The target is a domain of a HicB-like antitoxin from Bacteria. HicB proteins are the antitoxin half of toxin-antitoxin pairs, in which they neutralize a partner toxin, HicA.

Target sequence: MRRKPAKPAFNKVKNSYTVVVERDPESKWLVGEVVELPGCYTQAPDLPSLESNVREAISVYLKTASPEEPLPDFVGTWRVEVLA

The binder is a 94-residue minibinder, and it begins as follows.

Starting binder sequence: GISEEEAAEALIEFLDDNPDASIEEVARWVIENHPDLFGEYIDPDNVTPAEFSRVKALVARMVWFYNVGRKEYGKSKKQDRLIKRVLVRMWRQQ

Structure prediction before any mutation:
Amino acid sequence: MRRKPAKPAFNKVKNSYTVVVERDPESKWLVGEVVELPGCYTQAPDLPSLESNVREAISVYLKTASPEEPLPDFVGTWRVEVLA
Amino acid sequence: GISEEEAAEALIEFLDDNPDASIEEVARWVIENHPDLFGEYIDPDNVTPAEFSRVKALVARMVWFYNVGRKEYGKSKKQDRLIKRVLVRMWRQQ
Repeated sequence: MRRKPAKPAFNKVKNSYTVVVERDPESKWLVGEVVELPGCYTQAPDLPSLESNVREAISVYLKTASPEEPLPDFVGTWRVEVLA
Repeated sequence: GISEEEAAEALIEFLDDNPDASIEEVARWVIENHPDLFGEYIDPDNVTPAEFSRVKALVARMVWFYNVGRKEYGKSKKQDRLIKRVLVRMWRQQ
């Protein structure tokens, strides 16, 4: 088993993350953004590849993230209609 | 706005032209060319360790994302526009 990297002592580590997925209209590739990790993005041609890439993107992010900032908690989403 | 789009385009070209550049080299290049795109001005001649660390973290994510696209597809105009769009998002979120 690979050695687990050292983590900042005071940051809360999550076991699950929320990924918002969009399809780029030009390339048709998927872009994933990790809601709890601002600035954490990845891309892939399909969902299975995206899942693999997002796991690596999260790992890279956590190795480079500032330990002083609290991580946001995901609460949910809803759609809001705006009347003209 | 326009500045982040121009910076993202320039970064993609720099990475294409400098495939062996280290994260440190890319971070310094970005500071020298776009010192005002990090919230506050970063003096290229007097970069503090905290400023440099923050820019390295951002650049590391940008380069990683760029490499994912290049590894699987190589170079194309459609991929460059996707990469640029996401790099602009990363820049604006810092």

The binding site on the target combines strand residues (E22, D24, W29, V31, E33, Y41, T42, Q43), one face of a helix (N53, E56, A57, V60, Y61, T64) and nearby loop residues (E26, S27, G39, P45, A65). It is thus acidic at one edge, with aromatic, aliphatic and polar surface beside it. The binder covers it with helices 3 and 4. In the starting model, binder W64 and F65 on helix 3 lie against the target's helix and its Y41-Q43 strand, while binder R81, R85 and R89 on helix 4 form salt bridges with target E22, D24 and E26.

The structures and the binding outcomes described here all come from computation; none has been measured. Each round changes the parent sequence, meaning the best design so far. A variant replaces the parent only if it is predicted to bind better.

For E72Y with R85Y, the model expects binding to fall. In the parent, binder E72, in the loop between helices 3 and 4, has no steady target contact, whereas R85 on helix 4 bridges to target E22 and D24. Neither new tyrosine is placed reliably. Tyrosine carries no positive charge to pair with the two acids, which may explain the loss, though the mutations are not separated here.

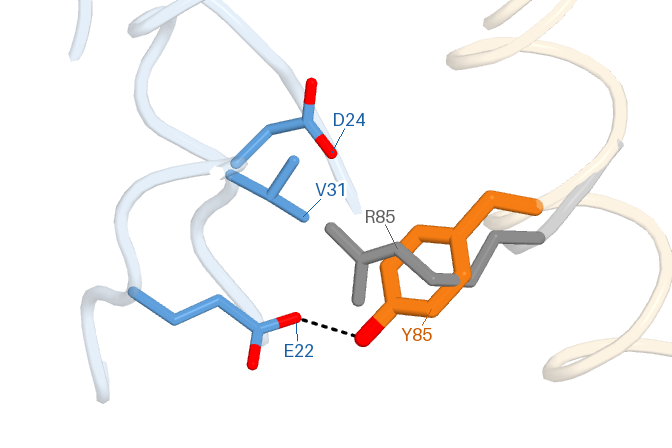
Close-up of R85Y near target E22, D24 and V31, with the old side chain in gray, the new one in orange and the target's residues in blue. Dashes in these pictures mark polar contacts in a single prediction; the text follows the consensus of the predictions, so the two can differ.

With Y73P, the association of this binder with the target is predicted to improve. Binder Y73 sits in the same loop and rests against target W29; P73 gives up that contact. Elsewhere, binder Q79 gains a hydrogen bond to target Q43. The lost contact does not account for the gain, but proline's rigidity may suit the loop. Y73P is carried forward.

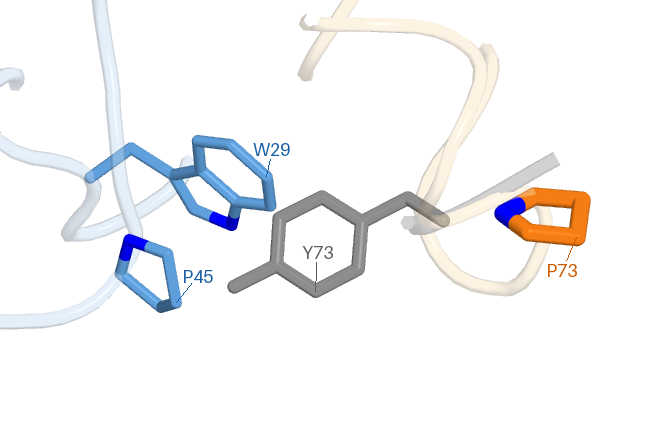
Close-up of Y73P beside target W29 and P45.

Variant F65V/L82I has a predicted target affinity far lower than that of the parent sequence. Binder F65, on helix 3, covers target Y41, T42 and Q43, and its backbone hydrogen-bonds to Q43. Binder L82, on helix 4, sits against target D24 and V31. Neither replacement is positioned with confidence. Valine is smaller than phenylalanine and lacks its aromatic ring, a plausible part of the problem, but the two mutations cannot be told apart.

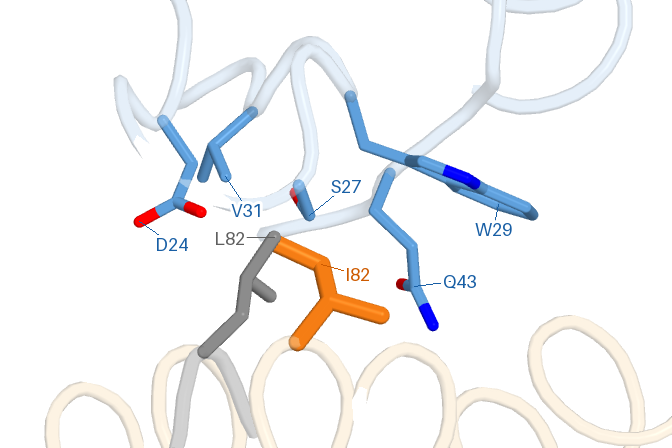
Close-up of L82I with target D24, S27, W29, V31 and Q43.

The predicted binding outcome for V26I, with the parent sequence as the point of comparison, is a wash. Binder V26 lies on helix 2, away from the target, and neither valine nor isoleucine makes a steady contact there. A small change between two aliphatic side chains outside the interface would be expected to matter little. The parent stays as it is, with V26.

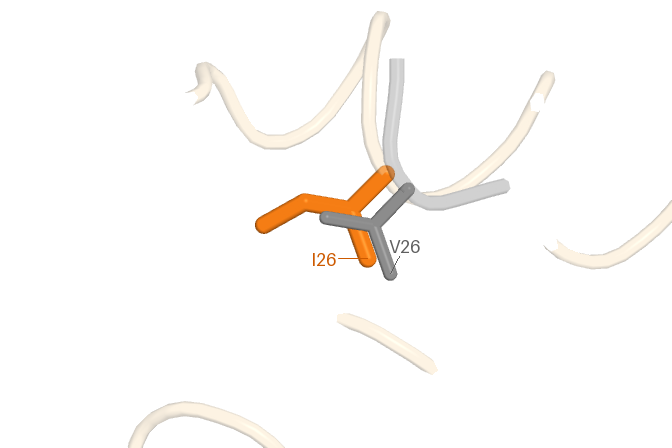
Close-up of V26I, where no target residue is near enough to be drawn.

Under L82V, predicted affinity for the target goes down sharply. Binder L82 touches both target D24 and V31; V82 keeps D24 but loses V31. Valine is the smaller side chain, so it probably fills less of the nonpolar space beside V31. This time the mutation stands alone, so the predicted loss belongs to position 82.

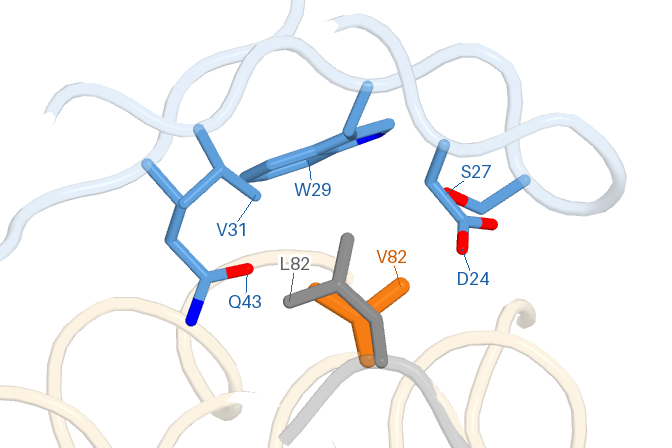
Close-up of L82V with target D24, S27, W29, V31 and Q43.

In M90L/Q93I vs. the parent sequence, the predicted binding advantage goes to the parent. Both residues are near the end of helix 4. Binder M90 lies against target Y41, and L90 keeps that contact while adding G39. Binder Q93 hydrogen-bonds to target E33, Y41 and the backbone of G39; I93 only grazes these residues, and the whole pose shifts. Isoleucine's side chain cannot hydrogen-bond, which may contribute, but the pair is tested only together.

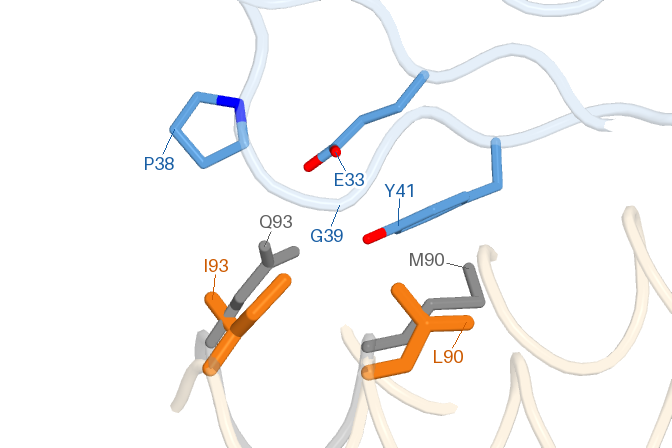
Close-up of Q93I and M90L near target E33, P38, G39 and Y41.

For V86L, the model expects binding to fall steeply. Binder V86, on helix 4, touches target V31 and Y41, and L86 touches the same two residues. Binder R61 even gains a hydrogen bond to target T64. The contacts therefore do not explain the result; the larger leucine may simply fit less well.

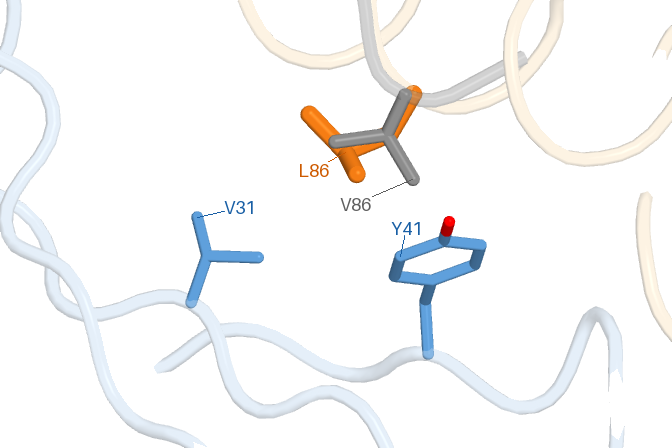
Close-up of V86L against target V31 and Y41.

With Q79M, the association of this binder with the target is predicted to deteriorate badly. Binder Q79, early in helix 4, lies against target W29 and hydrogen-bonds to Q43. M79 has no reliable placement. Methionine is similar in length but lacks the amide, so the loss of that hydrogen bond is a likely factor.

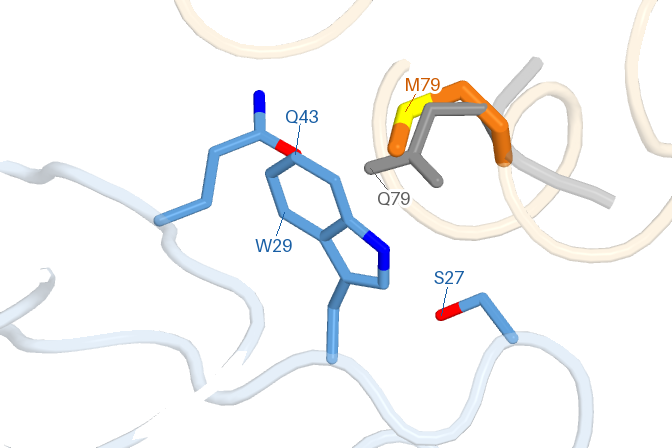
Close-up of Q79M, laid onto the earlier design's pose, with target S27, W29 and Q43.

Variant V26I/H34F has a predicted target affinity higher than that of the parent sequence. Binder position 34 is in a loop and, like position 26, makes no steady target contact before or after. V26I alone was neutral in this same parent, so the gain points to H34F, or to the two together. Binder R61 now hydrogen-bonds to both the side chain and the backbone of target T64, but how such distant changes would bring this about is unclear. Both mutations are carried forward.

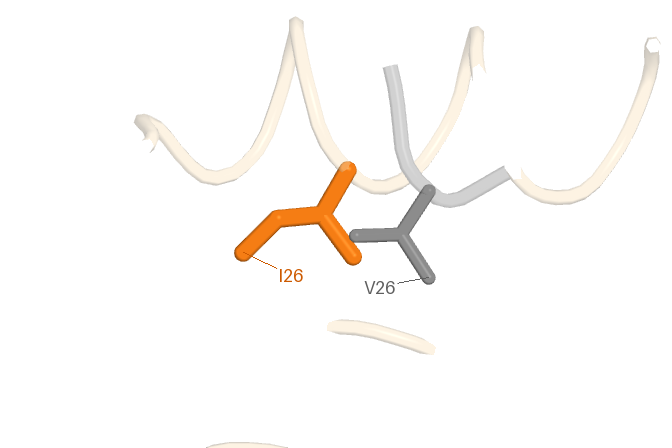
Close-up of V26I in the double mutant, with no target residue near enough to be drawn.

The predicted binding outcome for R61M with R89I, with the parent sequence as the point of comparison, is a loss. On helix 3, binder R61 lies against target Y61 and T64 and hydrogen-bonds to T64; M61 instead contacts C40, A57, V60 and Y61. On helix 4, binder R89 bridges to target E22 and touches Y41, and I89 keeps only Y41. Two positive, polar side chains give way to nonpolar ones, which may cost more than the added contacts return. Their shares cannot be divided.

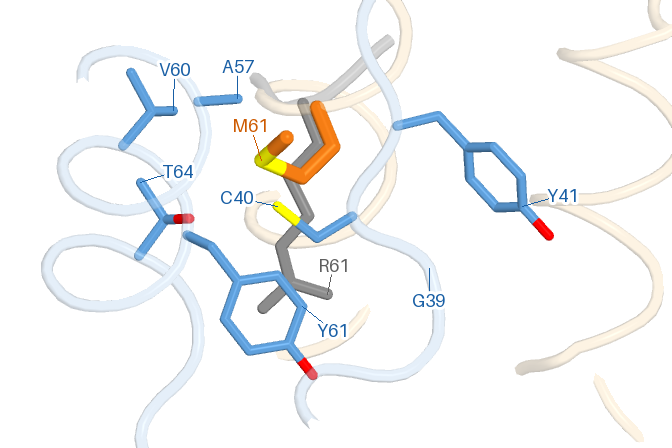
Close-up of R61M with target G39, C40, Y41, A57, V60, Y61 and T64.

Under E72Q with V86M, predicted affinity for the target goes down sharply. Binder residue 72 touches target W29 as either glutamate or glutamine, and residue 86 touches V31 and Y41 as either valine or methionine. The one listed loss is R61's hydrogen bond to the backbone of target T64. The contacts explain little, although V86L also failed in the predictions, so a longer side chain at 86 is a reasonable suspect.

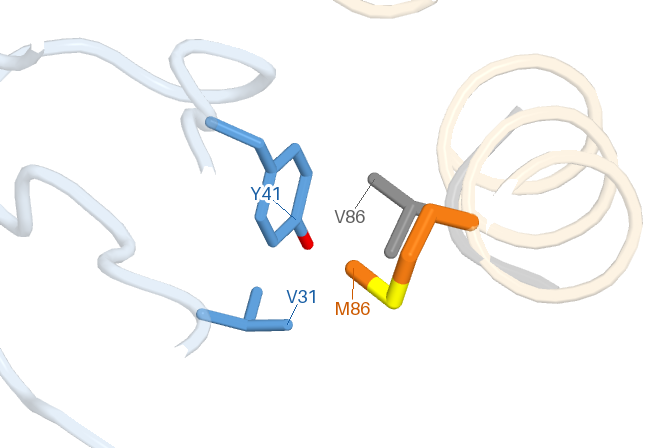
Close-up of V86M against target V31 and Y41.

In R81Y vs. the parent sequence, the predicted binding advantage goes strongly to the parent. Binder R81, on helix 4, forms a salt bridge with target E26, which Y81 merely brushes. The hydrogen bonds from binder R61 to target T64 disappear as well. Swapping a positive charge for a neutral ring beside an acid is the likeliest reason.

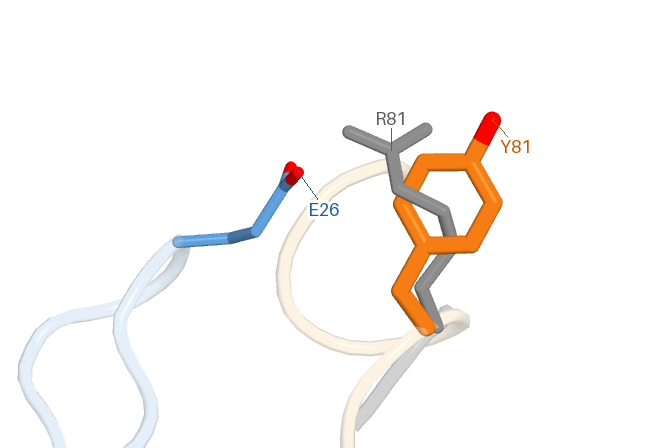
Close-up of R81Y beside target E26.

For W64F with G69T, the model expects binding to fall steeply. Binder W64, on helix 3, spreads over target T42, N53, E56, A57 and V60, while G69, at the end of that helix, only just meets Q43. Neither F64 nor T69 is placed with confidence. Phenylalanine is smaller than tryptophan and cannot hydrogen-bond through its side chain, but G69T may be equally to blame.

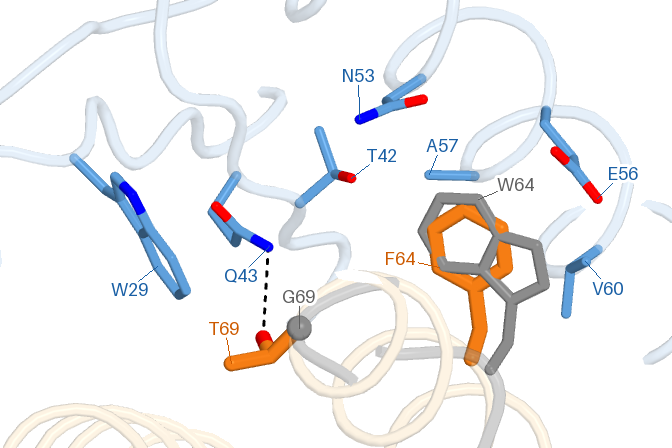
Close-up of W64F and G69T with target W29, T42, Q43, N53, E56, A57 and V60.

With W64H, the association of this binder with the target is predicted to improve. H64 gives up the tryptophan's contacts with target N53 and V60 but stays against T42, E56 and A57, and hydrogen-bonds to T42 and E56. Binder V68 picks up N53, while V86 loses V31. A smaller, polar ring probably suits this mixed patch of threonine and glutamate. W64H is carried forward.

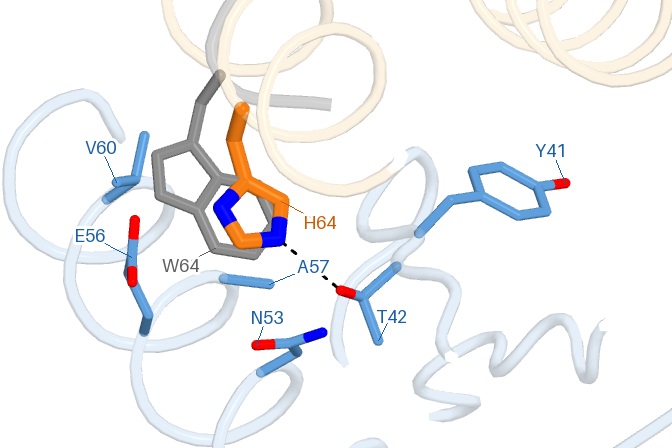
Close-up of W64H with target Y41, T42, N53, E56, A57 and V60.

Variant G69Q has a predicted target affinity lower than that of the parent sequence. Binder G69 only skims target W29 and Q43, whereas Q69 hydrogen-bonds to both the side chain and the backbone of Q43. Binder R85 also gains a salt bridge with target E26. Against this, H64 loses its hydrogen bond to T42 and its contact with A57. The bulkier side chain may disturb H64, at a cost its own new bonds do not repay.

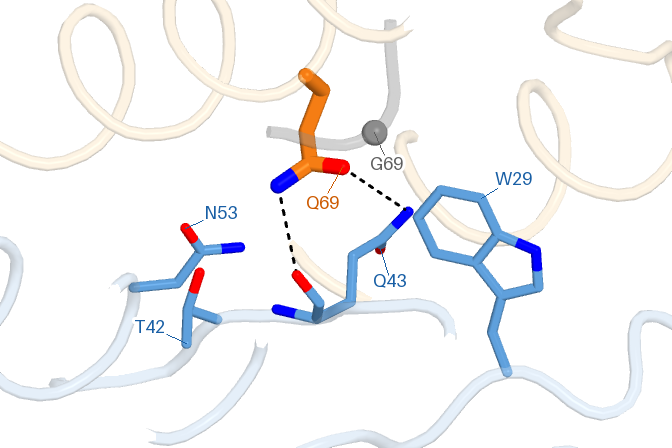
Close-up of G69Q with target W29, T42, Q43 and N53.

The predicted binding outcome for E72S, with the parent sequence as the point of comparison, is a wash. Both E72 and S72 rest against target W29. The contact survives the loss of charge and size, which suggests that neither matters much here. The parent keeps E72.

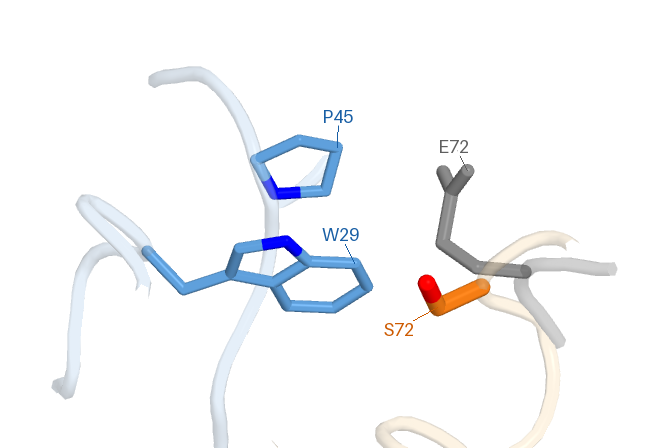
Close-up of E72S beside target W29 and P45.

Under A60S with F65L, predicted affinity for the target goes down. Binder residue 60, on helix 3, makes only slight contact with target V60 and T64 either way. L65 keeps T42 and Q43 but loses Y41 and the backbone hydrogen bond to Q43. Binder R61 trades T64 for the backbone of G39, and Q79 loses its hydrogen bond to Q43. Loss of the aromatic ring at 65 may be the main cause, though A60S is not ruled out.

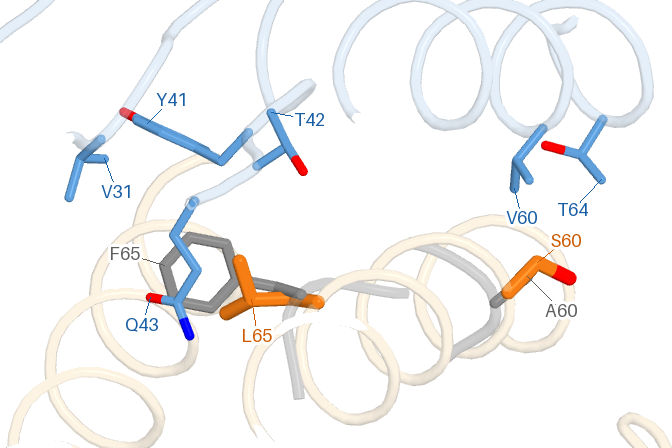
Close-up of F65L and A60S with target V31, Y41, T42, Q43, V60 and T64.

In E72Y vs. the parent sequence, predicted binding is a tie. Y72 keeps target W29, adds P45 and hydrogen-bonds to N53, yet binder H64 loses its hydrogen bonds to T42 and E56. The new contacts and the lost ones may roughly cancel.

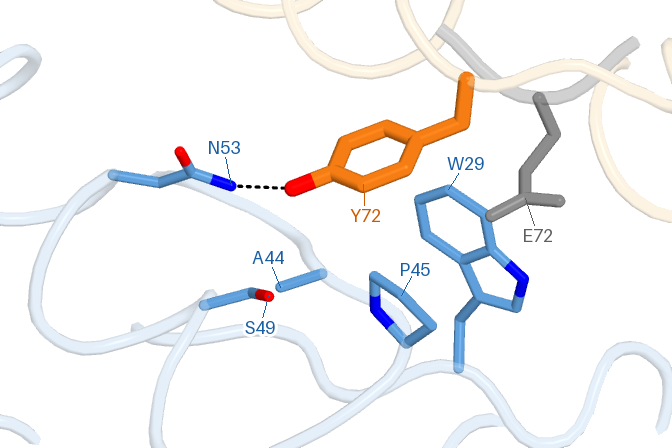
Close-up of E72Y with target W29, A44, P45, S49 and N53.

The best design overall is therefore the one carrying Y73P, V26I, H34F and W64H, and its predicted binding is far better than that of the starting sequence.

Final binder sequence: GISEEEAAEALIEFLDDNPDASIEEIARWVIENFPDLFGEYIDPDNVTPAEFSRVKALVARMVHFYNVGRKEPGKSKKQDRLIKRVLVRMWRQQ

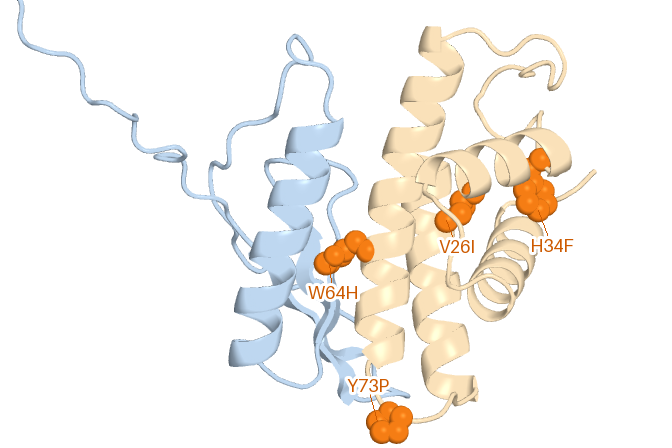
The whole final complex, with the target in pale blue, the binder in pale orange and the side chains that differ from the start as orange spheres.

Taken together, the predictions favor a binder that meets the target's acidic edge with positive charge. Arginine at 81, facing target E26, has the clearest support. Arginine at 85, facing E22 and D24, is probably needed too: its replacement was tested only alongside E72Y, but E72Y alone is neutral in a later parent. Arginines at 61 and 89 also look useful, though they were changed only together.

Beside these charges, the predictions favor close-fitting nonpolar side chains: leucine at 82, valine rather than a longer chain at 86, and, with less certainty, phenylalanine at 65. Polar groups matter as well. Glutamine at 79 serves target W29 and Q43, histidine at 64 serves T42 and E56, and glutamine at 93 probably helps near Y41. Glycine at 69 is best left alone, while position 72 tolerates serine or tyrosine. Proline at 73 and the mutations away from the interface show that a predicted gain need not come from a new direct contact.

What to avoid is removing charge opposite the acids, trimming L82, enlarging V86, or adding contacts at the expense of neighbors, as G69Q appears to do. Whether any of these designs really binds remains unknown.